Side-chain substitutions in a minibinder against a uracil-DNA glycosylase-like protein

The target was a uracil-DNA glycosylase-like domain-containing protein from Bacillota.

Target sequence: MSFKSFPPIFDEHCRLLILGSFPSVKSREVSFYYGNKQNRFWGVLEEALGLDKYAAPSDKAAFLLEWHIALWDVVCECEIKGSSDSSLVCLKPNEVDRLIKGGSIKTILCNGTTAFKLLNRYFPDIDANTVLLPSTSPANVRFDREKWLDALKNF

Starting binder sequence: MDLSKMTDEERARAAEEFLKQVLARMAAAEGSVEAARAYFREHSSDDLRAYMTLLREAIETSSELAYPAEYALNQVWDFLQDREQ

Computed backbone of the complex, before any changes:
């Protein structure tokens, strides 16, 4: 059984890409990025830039594009293998390098260690400044809000 | 489980074994999250919190396990929130 990530929020004027690893189960259930109510992502966007964290998905997407911020995940498709040696496998990455070449993105903010490691594995020569930020997942006990605020206010 | 009495190797092996058990049960149930949660119910909340610590270590130290460990970590977190209500 395989699972797919969301299409990017993107236009040619984006200067910043925020990149996660793969949508959580709760995000996939609601069909939009960072859909777990306990995830801190939309809260830091609200604090840094004034986004309404309770806005509808289309309004959130429009807000991001007005600020020239793209949103995507590294993993396009993954699978849980139903064999004697079961595993969770990244079948293929999203074409992040093509997104970078298609626009004005100069900086990639990686939401968590996994996104950062996968980006470097699949795209070691990517032509953008890559920044590791602490995962916004509620399961991250070392979340540092100030790192996100600084990155979002100074891009 | 007492993490202070475990070596780094023992902690890494425990994380990998926990992941193997979670993924095997999900695979047998066509990827069902409920199969993972059934396995979590076999553990105390204190043991699950210890496994969360081990999974965080795996995310930081293993390129191969980072993605599955992140997946499992988030599922254990969600389970514990529901159990504690």

Every structure and outcome I describe was predicted by computation, and none was measured at the bench.

1. For the first candidate, Asp78Ala, the predicted binding outlook was strongly negative. In the binder's fourth helix, Asp78 had formed a salt bridge with target Lys26 and a hydrogen bond with target Asn36. Alanine could supply neither, which may explain why no reliable binding arrangement emerged. The starting design remained the parent sequence, meaning the best so far and the basis for the next substitution.

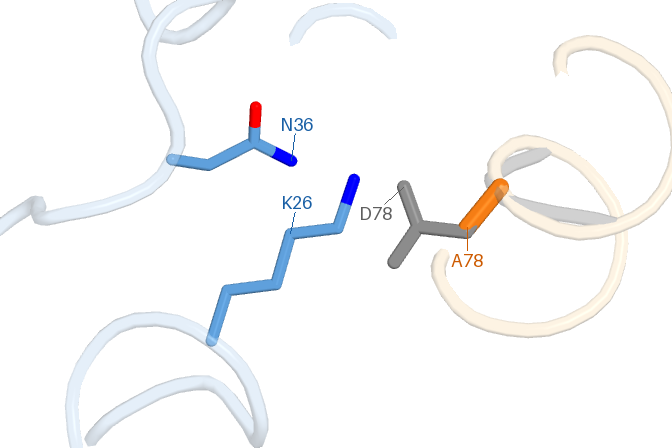
Asp78Ala laid onto the parent's pose, with the old side chain gray, the new one orange, and target Lys26 and Asn36 blue. These views use one predicted model apiece and draw its polar contacts as dashes; the text counts only contacts that most of the models share.

2. Predicted affinity following Trp77Pro turned out far lower. Trp77, also in the binder's fourth helix, had hydrogen-bonded to target Gln38 and rested against target Pro138 and Ala139. The candidate could not be placed with confidence. Proline removed the broad ring and, lacking a backbone amide hydrogen, may also have disturbed the helix.

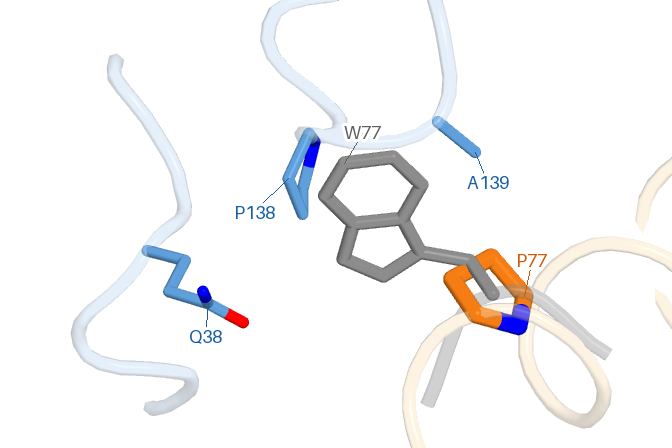
Trp77Pro laid onto the parent's pose, beside target Gln38, Pro138 and Ala139.

3. When Tyr67Lys was introduced, the modelled complex was much weaker. Early in the fourth helix, the tyrosine had nestled among target Phe22, Cys78, Leu88 and Thr114. No dependable pose emerged with lysine, and I suspect this largely nonpolar patch was a poor home for a charge.

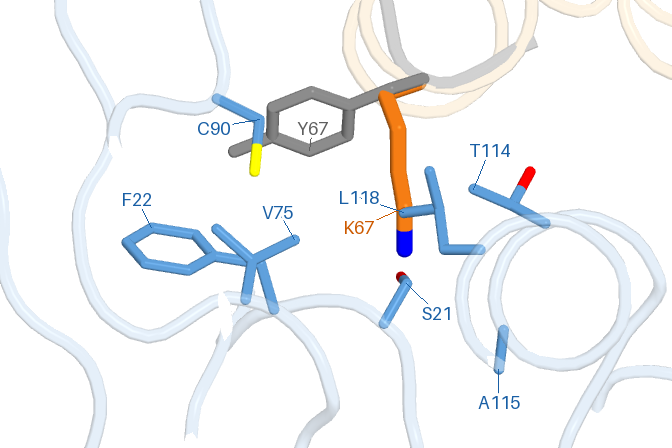
Tyr67Lys overlaid on the parent's pose, near target residues including Phe22, Val75, Thr114 and Leu118.

4. My read on Trp77His was a probable loss in affinity. The binder adopted a different pose, in which histidine held no consistent contact with the target. Although aromatic and able to hydrogen-bond, it was perhaps too small to reach target Gln38 while covering Pro138 and Ala139.

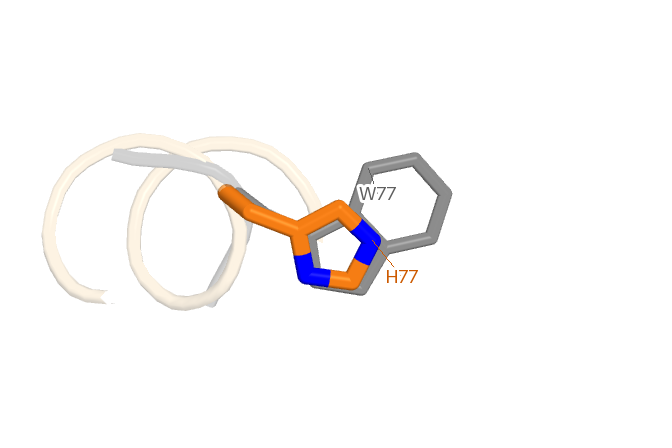
Trp77His, with the parent binder laid onto the new pose and no target residue close enough to draw.

5. The binding outlook for Trp77Leu was likely negative. Leucine offered a nonpolar surface, but had neither the flat ring that lay against target Pro138 and Ala139 nor a donor for target Gln38. Either loss could have mattered, and the uncertain placement of this candidate left them unresolved.

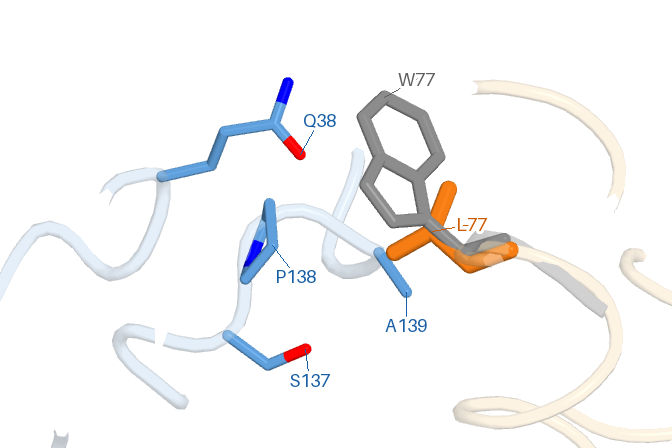
Trp77Leu overlaid on the parent's pose, with target Gln38, Ser137, Pro138 and Ala139.

6. Computed affinity after Glu70Gln came out far lower. From the fourth helix, the glutamate had hydrogen-bonded to target Ser21 and Thr114. Glutamine was almost the same size, yet gave no trustworthy pose, suggesting that this hydroxyl-bearing site preferred a charged carboxylate to a neutral amide.

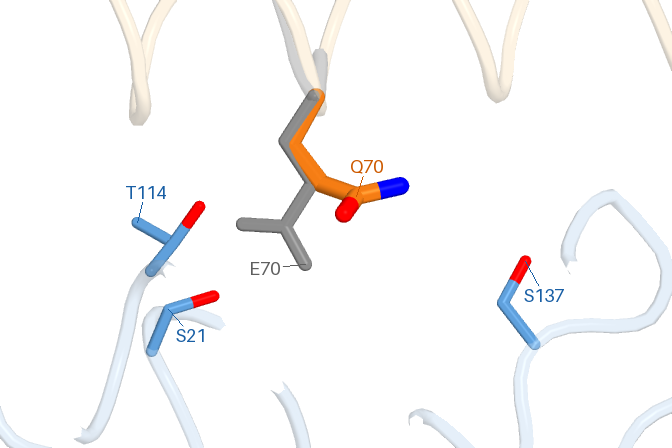
Glu70Gln laid onto the parent's pose, beside target Ser21, Thr114 and Ser137.

7. With Pro68Ser in place, the complex was predicted to be much weaker. The proline had leaned on target Leu88 near the start of the binder's fourth helix. With serine, the binding arrangement was uncertain. The substitution may have cost both a nonpolar contact and useful backbone rigidity.

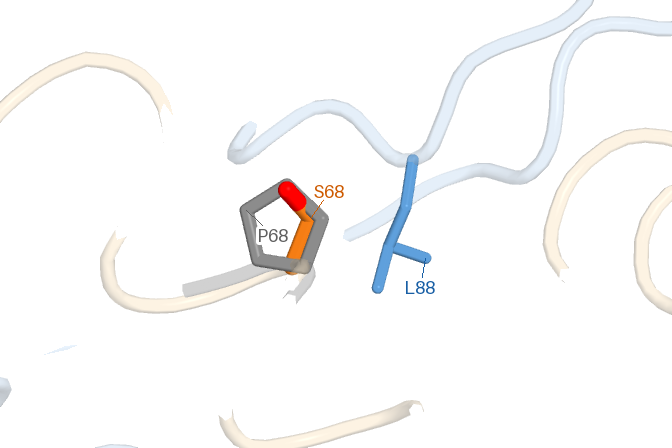
Pro68Ser overlaid on the parent's pose, next to target Leu88.

8. I read Met26Leu as a probable loss in affinity. Both side chains reached from the binder's first helix to target Ile80, so the contacts did not explain the decline. Flexible methionine may simply have fitted better than branched leucine.

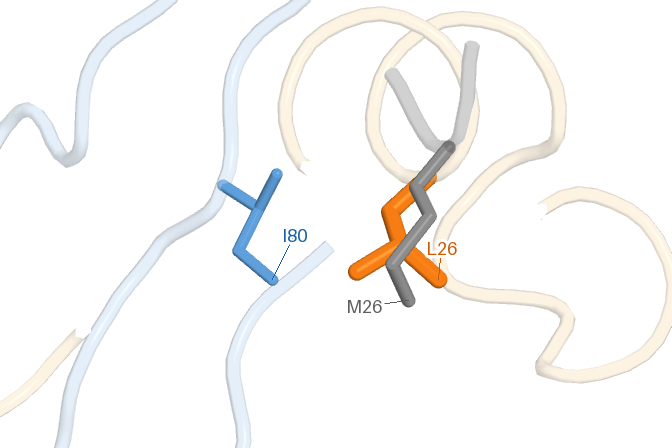
Met26Leu beside target Ile80.

9. For Trp77Ile, the predicted outlook was strongly negative. No convincing pose remained to replace the tryptophan's contacts with target Gln38, Pro138 and Ala139. Like leucine, isoleucine lacked the ring and its donor, and its branching close to the backbone may have suited the helix less well.

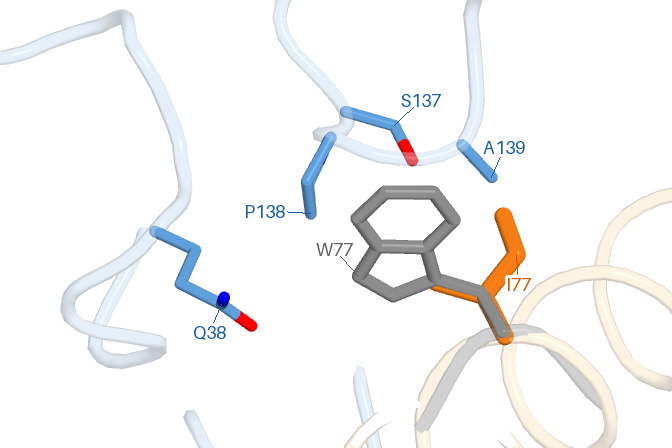
Trp77Ile laid onto the parent's pose, with target Gln38, Ser137, Pro138 and Ala139.

10. Expected affinity following Asn74Leu turned out far lower. The asparagine, midway along the fourth helix, had hydrogen-bonded to target Ser137. Leucine brought similar bulk without a polar group, and the binder could not be reliably positioned. I inferred that the serine needed a hydrogen-bonding partner.

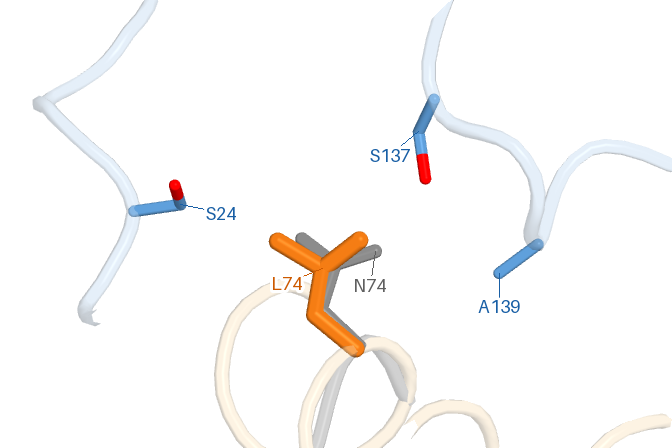
Asn74Leu overlaid on the parent's pose, near target Ser24, Ser137 and Ala139.

11. When Gln75Met was introduced, the modelled complex was much tighter. At this fourth-helix position, glutamine had only grazed target Val25, whereas methionine settled against it, plausibly a better match for a nonpolar side chain. Elsewhere, binder Tyr71 gained a hydrogen bond to target Arg28, while binder Asp78 lost its salt bridge with target Lys26. This candidate became the parent sequence.

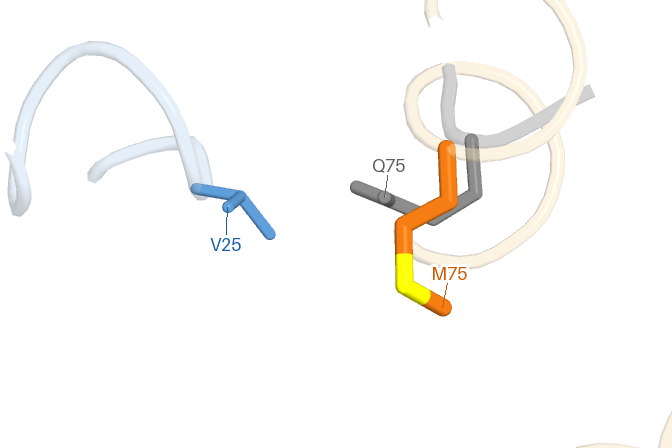
Gln75Met beside target Val25.

12. My read on Trp77Met was a probable large loss in affinity. In the new parent sequence, the tryptophan lay against target Gln38, Pro138 and Ala139, but methionine yielded no credible pose. A slender, flexible chain apparently could not stand in for the broad, rigid ring.

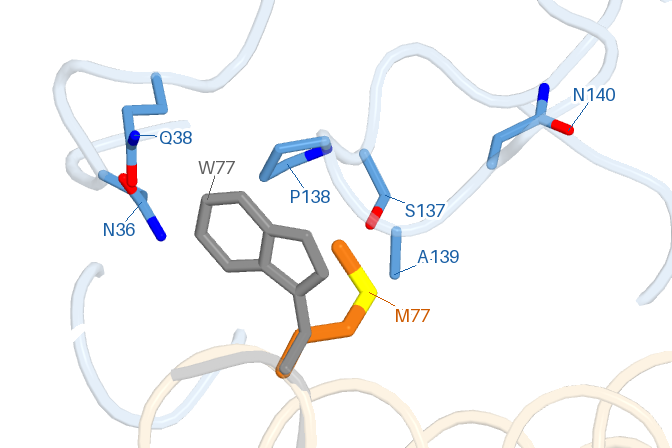
Trp77Met laid onto the parent's pose, near target residues including Gln38, Pro138 and Ala139.

13. The binding outlook for Arg56Glu was likely negative. From the third helix, arginine had hydrogen-bonded to the backbone of target Ala139 and rested on target Val141. Glutamate only brushed that loop, presumably because it was shorter and could not donate the bond. Binder Met52 gained contact with target Ala139, while binder Leu23 lost touch with target Leu88. The substitution was not kept.

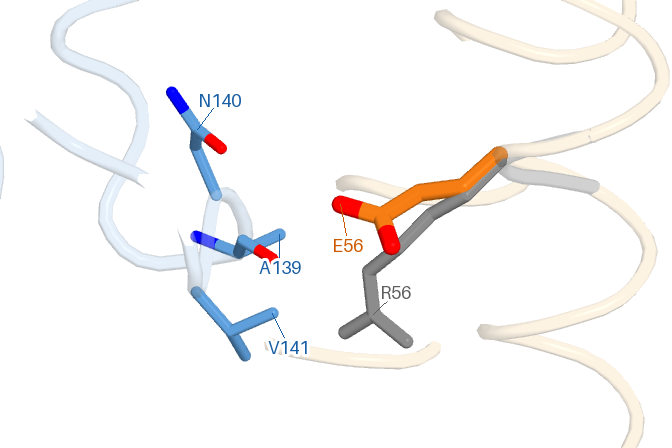
Arg56Glu with target Ala139, Asn140 and Val141.

14. Predicted affinity following Ser63Asp turned out higher. The serine, in the loop before the binder's fourth helix, had made a backbone hydrogen bond with target Arg121. Aspartate instead lay against target Lys117 and formed a salt bridge with it, and binder Tyr71 picked up contact with target Ile80. The charge pairing probably helped. Ser63Asp joined Gln75Met in the parent sequence.

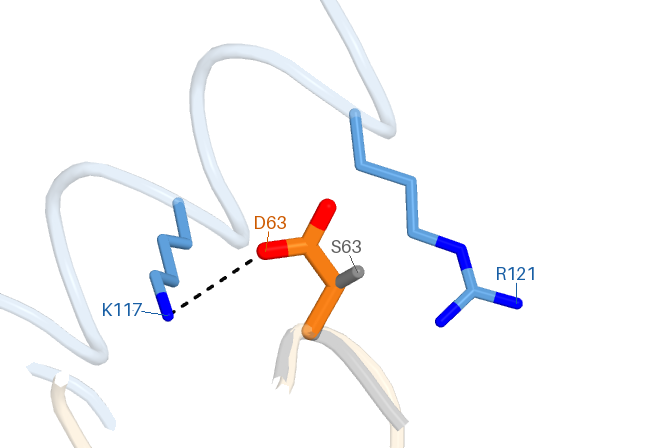
Ser63Asp with target Lys117 and Arg121.

15. Once Leu73His was introduced, the computed complex was far weaker. The leucine, in the fourth helix, had sat against target Ala139, and with histidine no reliable arrangement was found. A rigid, polar ring was probably ill suited to that small nonpolar contact.

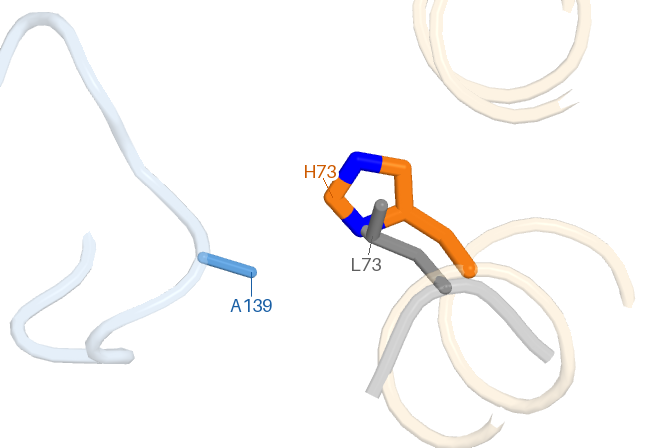
Leu73His overlaid on the parent's pose, next to target Ala139.

16. I read Leu23Tyr as making no real difference to predicted affinity. In the first helix, tyrosine kept leucine's contacts with target Ile80 and Leu88 and added Val89. Binder Tyr67 also reached that valine, but binder Tyr71 lost contact with target Ile80. Gains and losses may have cancelled, and the parent sequence kept its leucine.

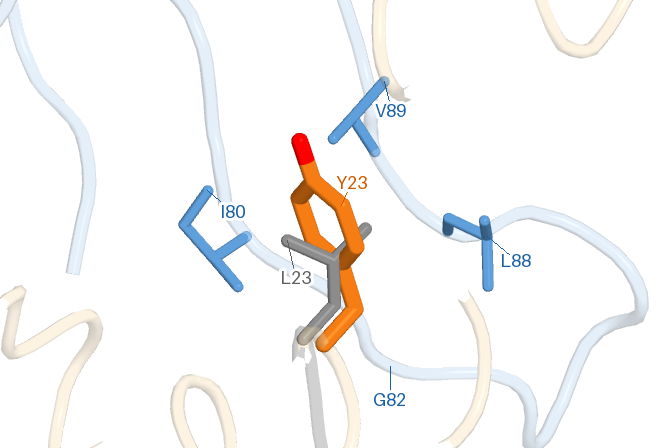
Leu23Tyr among target Ile80, Gly82, Leu88 and Val89.

17. For Tyr67Phe, the predicted binding outlook was positive. In the parent sequence, the tyrosine touched target Phe22, Cys78, Leu91 and Thr114. Phenylalanine gave up Leu91, kept the others and added target Val75 and Leu118. As with the lysine result, this suggested a pocket that preferred nonpolar groups. Binder Tyr71 traded target Ile80 for Phe22, and binder Glu70 lost its hydrogen bond to target Thr114. The substitution was carried forward.

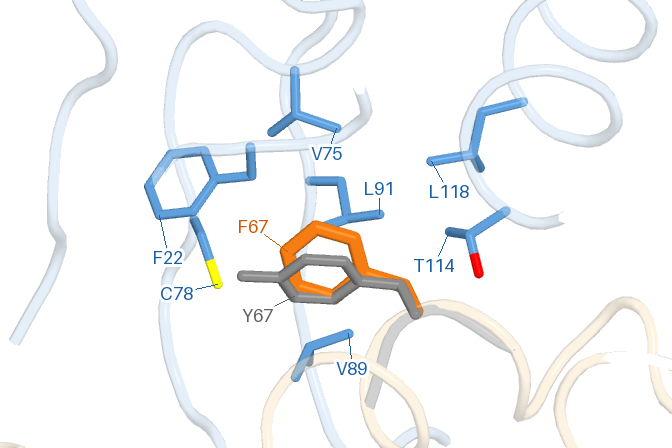
Tyr67Phe among target residues including Phe22, Val75, Cys78, Thr114 and Leu118.

18. Computed affinity after Lys20Ala was essentially unchanged. The lysine, in the first helix, had only skimmed target Ser84, and alanine made similarly faint contact with target Ser86. The position seemed to contribute little, and the parent sequence stayed as it was.

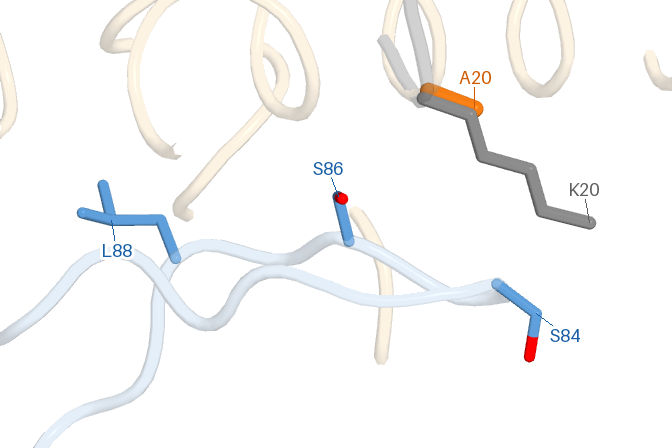
Lys20Ala near target Ser84, Ser86 and Leu88.

19. When Glu70Tyr was introduced, the complex was predicted to be much weaker. The glutamate had still hydrogen-bonded to target Ser21 and rested against target Thr114, whereas the tyrosine candidate could not be placed with any certainty. Bulk may have hurt, but glutamine had also fared poorly, pointing to the lost carboxylate as a shared cause.

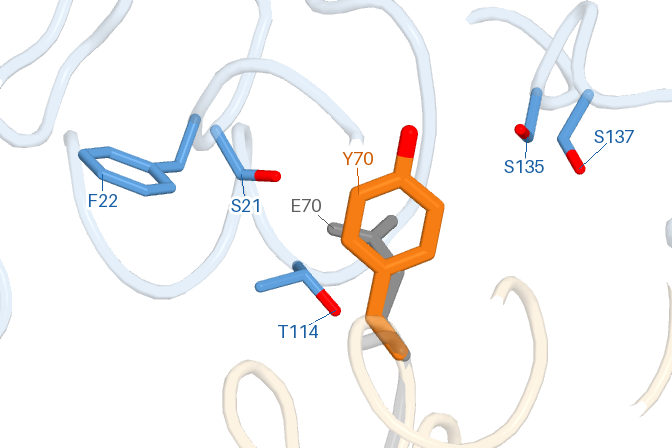
Glu70Tyr laid onto the parent's pose, near target residues including Ser21, Phe22 and Thr114.

The best candidate overall combined Ser63Asp, Tyr67Phe and Gln75Met. It was predicted to bind far better than the starting design, with a confidently modelled interface.

Final binder sequence: MDLSKMTDEERARAAEEFLKQVLARMAAAEGSVEAARAYFREHSSDDLRAYMTLLREAIETSDELAFPAEYALNMVWDFLQDREQ

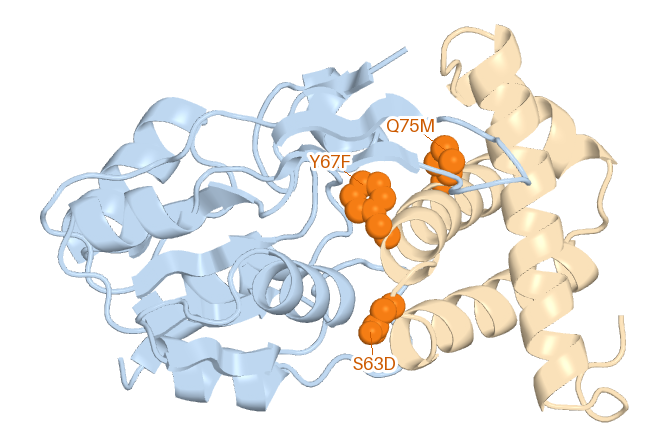
The whole final complex, with the target pale blue, the binder pale orange and the side chains that differ from the start as orange spheres.

So what did this target want? The predictions favored an interface carried by the binder's fourth helix. Its nonpolar contacts came from Phe67 in the pocket around target Phe22, Leu73 on target Ala139 and Met75 on target Val25. Binder Trp77 covered target Pro138 and Ala139 while hydrogen-bonding to target Gln38, and it outperformed every replacement tried. Between these, the predictions favored specific polar partners: binder Glu70 for target Ser21, binder Asn74 for target Ser137, and binder Asp78 for target Asn36, even without its original salt bridge.

Around that helix, they favored binder Asp63 opposite target Lys117, binder Arg56 reaching the backbone of target Ala139, and binder Met26 on target Ile80. Binder positions 20 and 23 each tolerated the one substitution tried. The changes to avoid in the binder, as modelled, were putting lysine at 67 or histidine at 73, reversing the charge at 56, swapping Met26 for leucine, giving up Pro68 or Trp77, and removing the carboxylates at 70 and 78 or the amide at 74.